User: This site on a phenazine biosynthesis-like domain-containing protein mixes oily and charged side chains on a helix, next to an N-terminal stretch of polar backbone. How can a nanobody suit both?

Target: MNEISIYTVDAFTSSPFTGNPAAVCLLEDDISDNLKQKIAAEMNISETAFVTKAKGSDFTSDSNFSLRWFTPSTEVPLCGHATLAAATVLYRVAGNTNQLISFSTKSGILTAEKDGGMIVLDLPSNPPEEVSVEEYRDLIHLVAGDLPVKQCYLSKHTKKLLVRVEV

Starting nanobody: QVQLVESGGGLVQAGGSLRLSCTASGRTSSINIVAWFRQAPGKEREFLATVGWRDGDAYYMDSVKGRFTISRDKGKNTVYLQMDSLKPEDTAVYYCTALVIGRTIKEYWGQGTQVTVSS

Modelled complex:
């Protein structure tokens, strides 16, 4: 019998009765995309995140992981709230000792960093050069969604959105 | 807490068909997902197909899609793999798995059944 750790994390703090939790699976070894999708369907919540460690590493001491996100019906290329959930599980449950964690994802490298009682996420952004102020607000919502954002800064030079959230 | 026993393997000629069965016992009401894997000699274990225990929705790897069909009969606590148009490269030990989702995901495995496809 093998066992896969799974955690449900409530990442929406402003409206607990209306929040959608994220599930986080910690994978010792990778599993097929079809099985990830089926697990996400069985969880039947907003997203299920799959965090896969490197072979021969562990969730406590390694700083590099693969991260994928699935809704009950499909994989998504980026999910900020499920990334926060994944980082929270690594820091708070797995007891990861690293100041910085890197996630390899279908949207590139994402980072999570401890900052006192907060987690700072470095999420990719890809705004058009001619994006209006209104589209700028829409991009922040698309990328960060309903995260409990305390601070948000867009670096147009690196095309990254820095989001500081309280956990 | 969940035991799985595969049956229905054997020797078959290329182009033939086999139906594998996997009977679950123990705490079968807790099963969420069932899947079939196979392992050929000297190769890593390969995922083939999965089906939801309650909804019956199935997913397949491209290598078997259109040739293999996974199904389940909740009343008999049994999962099936219908294998059609068999090829010599389908020769392997076939394993049934069951996933139980609770505080963790527990993965139960059968002992396997041999399928040999002769050319």
């Amino acid at each position: 019998m093998n066992e896969i750790s799974i955690y449900t994390v409530d990442a929406f703090t402003s409206s607990p009765f209306t929040g959608n939790p994220a599930a986080v699976c910690l994978l010792e070894d990778d599993i097929s995309d079809n099985l990830k999708q089926k697990i996400a369907a069985e969880m039947n919540i907003s997203e299920t995140a799959f965090v896969t460690k490197a072979k021969g590493s562990d969730f406590t001491s390694d700083s590099n992981f693969s991260l994928r996100w699935f809704t009950p019906s499909t994989e998504v290329p980026l999910c900020g709230h499920a990334t926060l959930a994944a980082a929270t599980v690594l820091y708070r449950v797995a007891g990861n000792t690293n100041q910085l964690i890197s996630f390899s994802t279908k949207s590139g490298i994402l980072t999570a960093e401890k900052d006192g009682g907060m987690i700072v996420l470095d999420l990719p952004s890809n705004p058009p050069e001619e994006v209006s102020v209104e589209e700028y607000r829409d991009l922040i919502h698309l990328v960060a969604g309903d995260l409990p954002v305390k601070q948000c800064y867009l670096s147009k030079h690196t095309k990254k959105l820095l989001v500081r959230v309280e956990v | 807490q969940v035991q799985l026993v595969e049956s229905g393997g054997g020797l078959v000629q290329a182009g033939g068909s086999l139906r594998l069965s996997c009977t679950a016992s123990g705490r079968t009401s807790s099963i969420n997902i069932v899947a079939w894997f196979r392992q050929a000699p000297g190769k890593e274990r390969e995922f083939l197909a999965t089906v939801g225990w309650r909804d019956g929705d199935a997913y397949y790897m491209d290598s078997v899609k259109g040739r293999f069909t996974i199904s389940r009969d909740k009343g008999k606590n049994t999962v099936y793999l219908q294998m059609d148009s068999l090829k010599p490269e389908d020769t392997a030990v076939y394993y049934c798995t069951a996933l139980v989702i609770g505080r963790t995901i527990k993965e139960y495995w059968g002992q396997g059944t041999q399928v040999t496809v002769s050319s």

Reply: Each mutant is compared with the baseline, the best design so far. All structures and outcomes here are computed, not measured. Numbering runs sequentially along each chain, and residues are the binder's unless marked as the target's.

User: Would aspartate in place of Thr50, leucine in place of Asp57 and valine in place of Gly102 leave binding unaffected?

Reply: No, predicted binding drops. In CDR2, Thr50 rests against target Leu35 and Asp57 makes a backbone hydrogen bond to target Lys38; CDR3's Gly102 grazes target Ile6. A charge beside leucine may be costly, though no substitution is isolated.

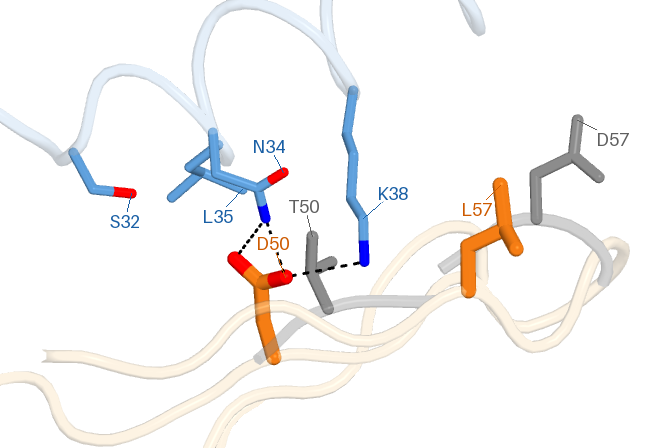
Aspartate in place of Thr50 and leucine in place of Asp57 (old gray, new orange), near target Leu35 and Lys38 (blue). In every panel, a dashed line is a polar contact in that particular model; only those that persist from model to model count as bonds in the text.

User: Imagine phenylalanine in place of both Asp55 and Leu99, and leucine in place of Glu107. How does affinity compare?

Reply: Predicted affinity is far higher, making this the baseline. In CDR3, position 99 shifts from target Ile39 to Leu35. Leu107 loses a side-chain hydrogen bond to target Asn2, keeps the backbone one and adds packing against target Ile4.

Phe55 has no stable contact, giving up a salt bridge to target Lys38 but removing a like charge near target Glu42. Asp57 now pairs with that lysine, and Trp109 hydrogen-bonds to target Met1's backbone. Better burial and less repulsion may both contribute.

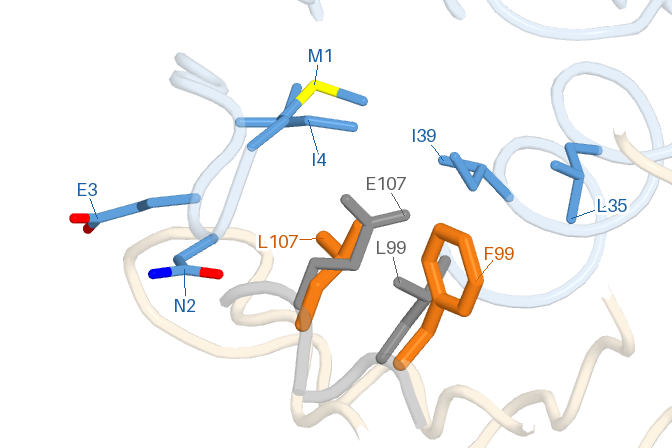
Leucine in place of Glu107 and phenylalanine in place of Leu99, near target Asn2, Ile4 and Leu35.

User: Does glutamine in place of Ile33, with methionine in place of Ile101, outperform the baseline?

Reply: No, it is predicted to fare far worse. Both isoleucines cover target Ile39 and Glu42, and Ile33 also meets target Lys38. Polar glutamine and flexible methionine may fit this helix less snugly.

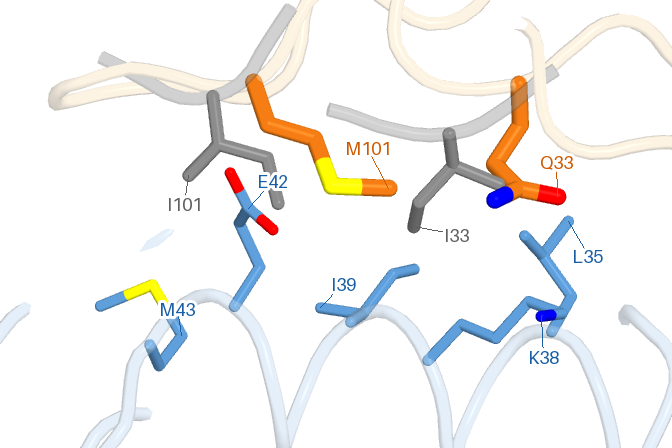
Glutamine in place of Ile33 and methionine in place of Ile101, near target Ile39 and Glu42.

User: How do tyrosine in place of Gly52 and valine in place of Ile105 alter the interaction?

Reply: The modelled interaction is greatly diminished. Ile105 pairs backbones with target Ile4 and nestles among target Ile4, Ile6 and Ile39. Valine may underfill that patch, while tyrosine may crowd target Lys38, which Gly52 only brushes.

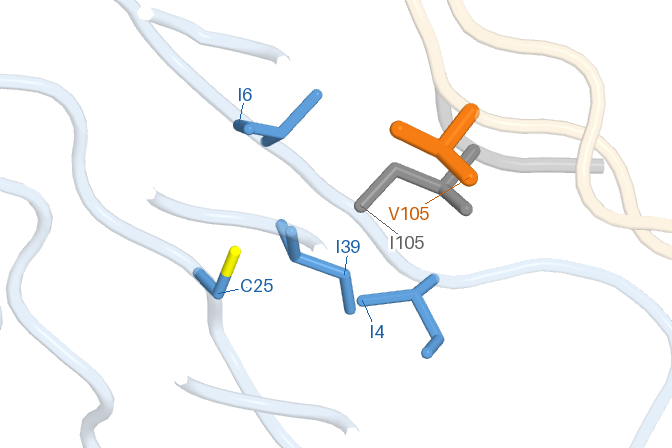
Valine in place of Ile105, overlaid on the baseline near target Ile4, Ile6 and Ile39.

User: Rank leucine in place of Phe99, plus tryptophan in place of Ile105, against the baseline.

Reply: The baseline is predicted to bind far more strongly. Phe99's ring against target Leu35 is removed, but the starting design accommodates leucine, so suspicion falls on bulky tryptophan among the target's isoleucines.

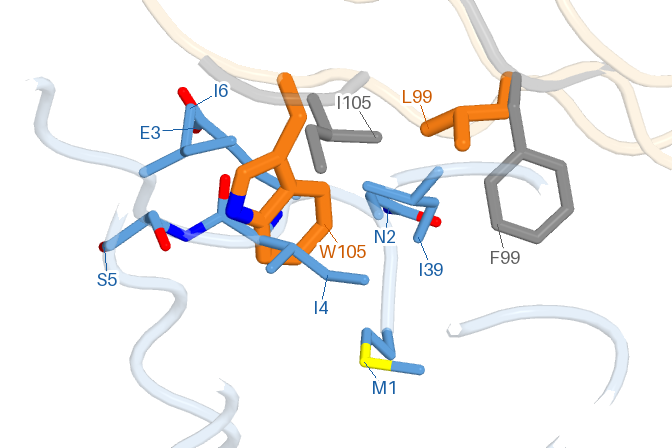
Tryptophan in place of Ile105 and leucine in place of Phe99, overlaid near target Ile4 and Ile39.

User: Is binding unaffected by serine in place of Asp57 and tyrosine in place of Phe99?

Reply: No, computed binding falls steeply. Serine cannot keep the salt bridge to target Lys38, and tyrosine may bury a hydroxyl against target Leu35.

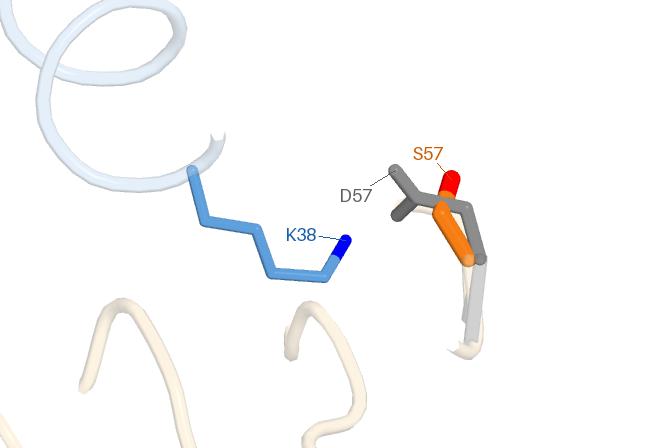
Serine in place of Asp57, overlaid near target Lys38.

User: Picture glycine in place of Asn32 and arginine in place of Tyr59. What happens to affinity?

Reply: Predicted affinity rises, and both carry forward. Arg59 retains tyrosine's packing against target Asn34 and Lys38, reaches target Gln37 and hydrogen-bonds to target Asn34, with which Tyr60 gains a backbone hydrogen bond. These gains may outweigh losing Asn32's hydrogen bond to target Glu42.

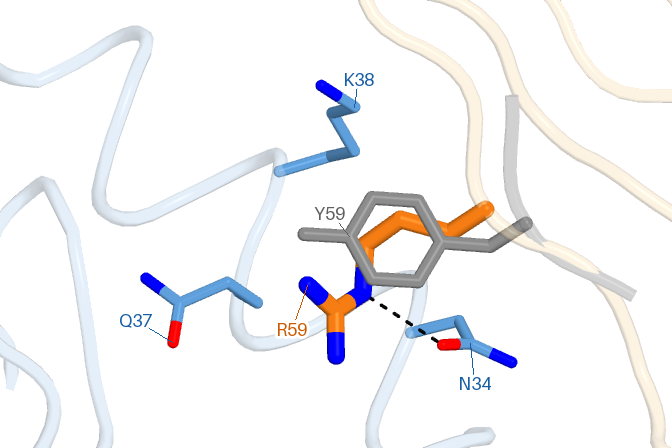
Arginine in place of Tyr59, near target Asn34, Gln37 and Lys38.

User: Do histidine in place of Gly32, tyrosine in place of Ile33 and serine in place of Leu107 beat the baseline?

Reply: No, modelled binding is much weaker. Gly32 scarcely reaches target Glu42, while Ile33 lies against target Lys38 and Ile39. Two rings could crowd CDR1 there, and serine probably sacrifices leucine's packing along the target's N-terminus.

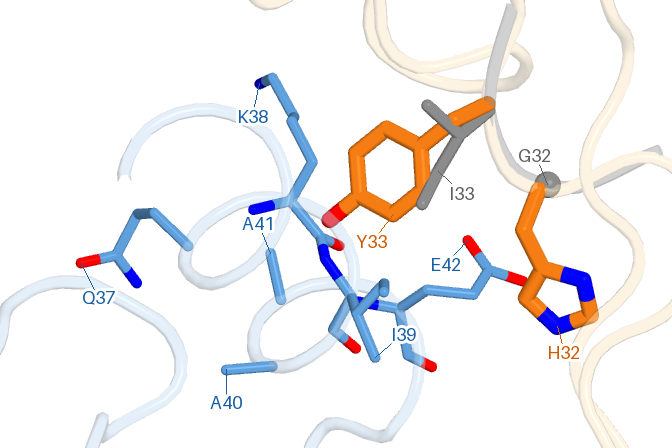
Tyrosine in place of Ile33 and histidine in place of Gly32, overlaid near target Lys38 and Glu42.

User: State the effect of glutamate in place of Asp57 and tyrosine in place of Arg59.

Reply: The predicted interaction weakens sharply. Arginine's hydrogen bond to target Asn34 goes, though earlier baselines tolerate tyrosine. Glutamate keeps the charge, but its extra length may misalign the salt bridge to target Lys38.

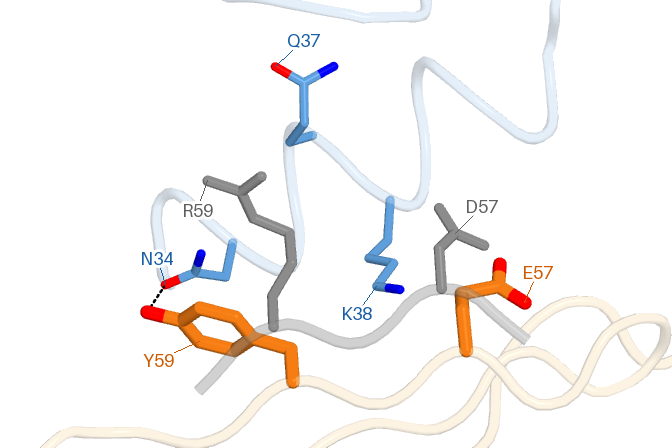
Tyrosine in place of Arg59 and glutamate in place of Asp57, near target Asn34 and Lys38.

User: Which is predicted to bind more strongly, the baseline or a mutant with tyrosine in place of Thr104, glutamine in place of Lys106 and asparagine in place of Leu107?

Reply: The baseline, by a wide predicted margin. Lys106 hardly engages the target, so likelier costs are Thr104's hydrogen bond to target Glu3 and Leu107's packing against target Met1, Asn2 and Ile4.

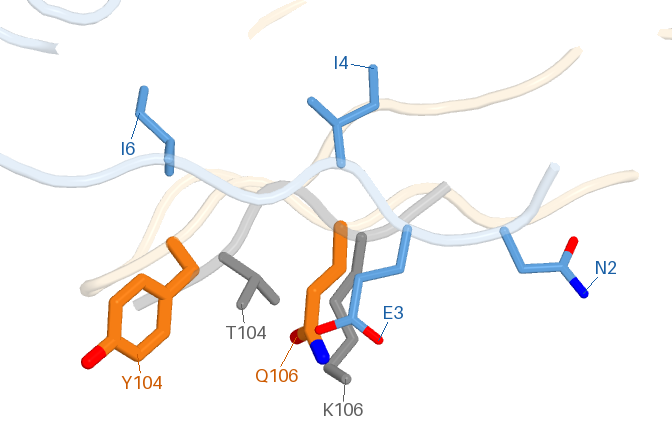
Tyrosine in place of Thr104 and glutamine in place of Lys106, overlaid near target Asn2 and Glu3.

User: Would glutamine in place of Arg59 and phenylalanine in place of Leu107 leave binding unchanged?

Reply: No, expected binding drops heavily. Glutamine may fall short of arginine's contacts with target Asn34 and Gln37, and a rigid ring may fit beside target Ile4 less well than leucine.

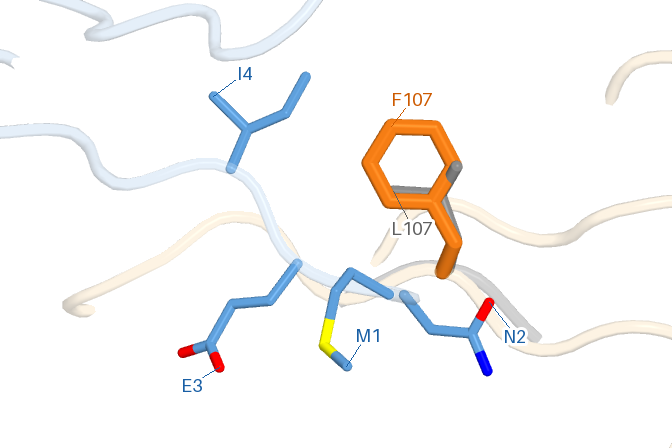
Phenylalanine in place of Leu107, near target Met1 through Ile4.

User: Imagine alanine in place of Gly32, tyrosine in place of Phe99 and serine in place of Lys106. How does affinity compare?

Reply: Computed affinity is far lower. Gly32 and Lys106 make only glancing contacts, which again suggests, without proving, that a hydroxyl is unwelcome beside target Leu35.

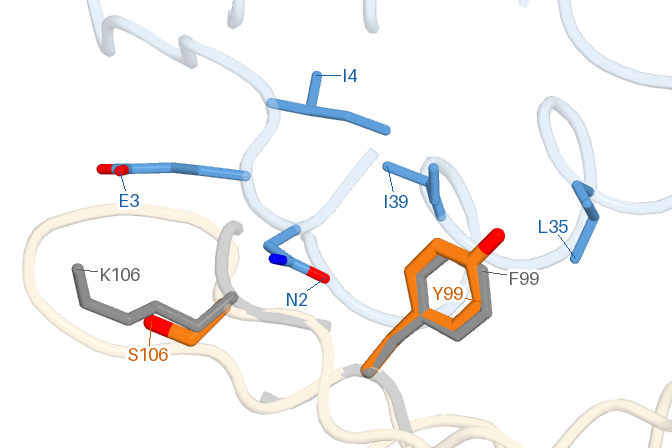
Tyrosine in place of Phe99 and serine in place of Lys106, overlaid near target Glu3 and Leu35.

User: Does leucine in place of Gly52, with lysine in place of Ile105, outperform the baseline?

Reply: No, it is predicted to underperform badly. Lysine brings charge to the target's isoleucine cluster, where burial is probably expensive, and leucine may lack room beside target Lys38.

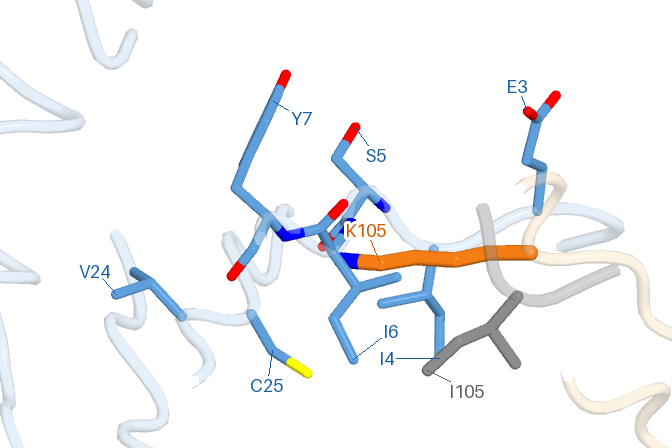
Lysine in place of Ile105, overlaid near target Ile4 and Ile6.

User: How do glutamine in place of Asp57 and histidine in place of Thr104 change the interaction?

Reply: The modelled interaction is much diminished. Neutral glutamine cannot form a salt bridge with target Lys38, and histidine may not reproduce threonine's hydrogen bond to target Glu3.

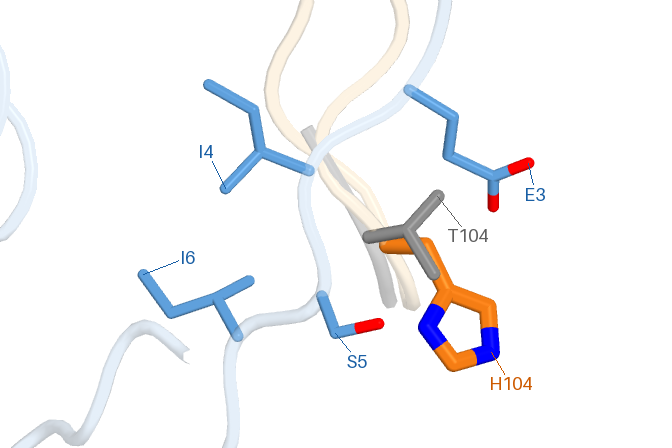
Histidine in place of Thr104, overlaid near target Glu3.

User: Rank asparagine in place of Gly32, plus leucine in place of Thr50, against the baseline.

Reply: The mutant is predicted to be stronger and becomes the baseline. Asn32 regains its hydrogen bond to target Glu42. Leu50 meets target Asn34, Leu35 and Lys38 as threonine does, perhaps burying them more fully. Together they apparently offset losing Asp57's backbone hydrogen bond and Arg59's packing at target Lys38, plus Arg59's hydrogen bond to target Asn34.

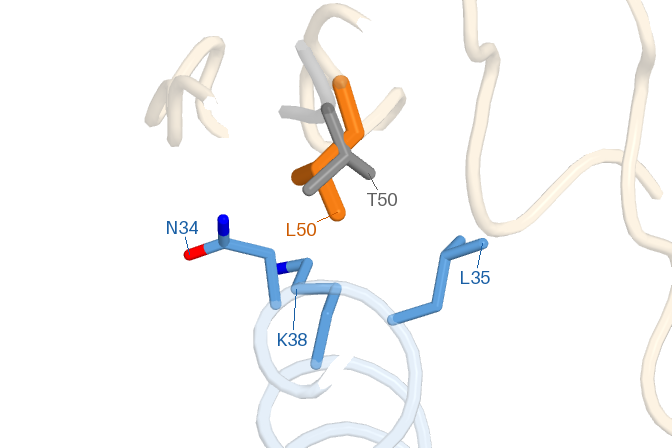
Leucine in place of Thr50, near target Asn34, Leu35 and Lys38.

User: Is binding unaffected by valine in place of Gly52 and isoleucine in place of Thr104?

Reply: No, predicted binding drops greatly. Isoleucine lacks threonine's hydroxyl for target Glu3, and valine may crowd target Lys38. As with the other lower-ranked mutants, no reliable binding arrangement emerges, so these reasons are inferred from baseline contacts.

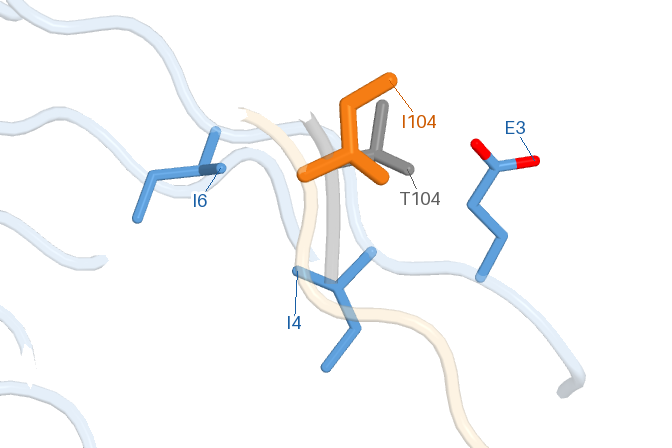
Isoleucine in place of Thr104, overlaid near target Glu3.

User: Which design is best overall?

Reply: The one carrying Leu50, Phe55, Arg59, Phe99 and Leu107, predicted to bind far better than the start: QVQLVESGGGLVQAGGSLRLSCTASGRTSSINIVAWFRQAPGKEREFLALVGWRFGDARYMDSVKGRFTISRDKGKNTVYLQMDSLKPEDTAVYYCTAFVIGRTIKLYWGQGTQVTVSS

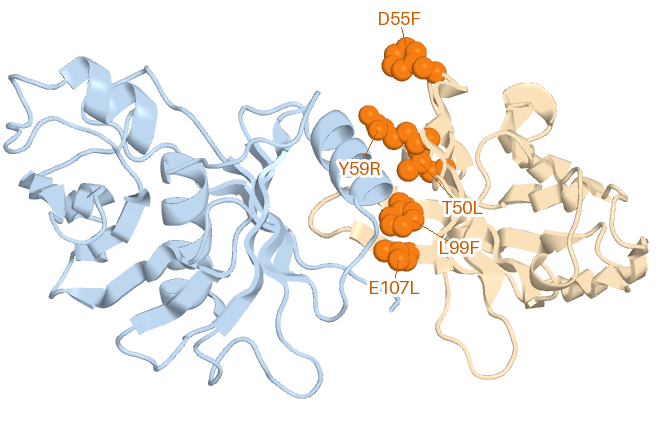
The final complex, target pale blue and binder pale orange, with side chains that differ from the start as orange spheres.

User: What does this target want from a binder?

Reply: The predictions favor CDR3 pairing with the target's N-terminal backbone through Ile105 and Leu107, whose aliphatic side chains cover target Ile4. On the helix, they favor nonpolar Leu50 and Phe99 against target Leu35, and Ile33 against target Ile39. Short polar partners surround this core: Asp57 for target Lys38, Asn32 for target Glu42 and Thr104 for target Glu3, with the longer Arg59 spanning target Asn34 and Gln37.

Because substitutions come in groups, individual roles remain inferences. Still, the predictions argue against enlarging Gly52, adding a hydroxyl to Phe99, neutralizing or lengthening Asp57, replacing Thr104, or changing the size or charge of Ile105.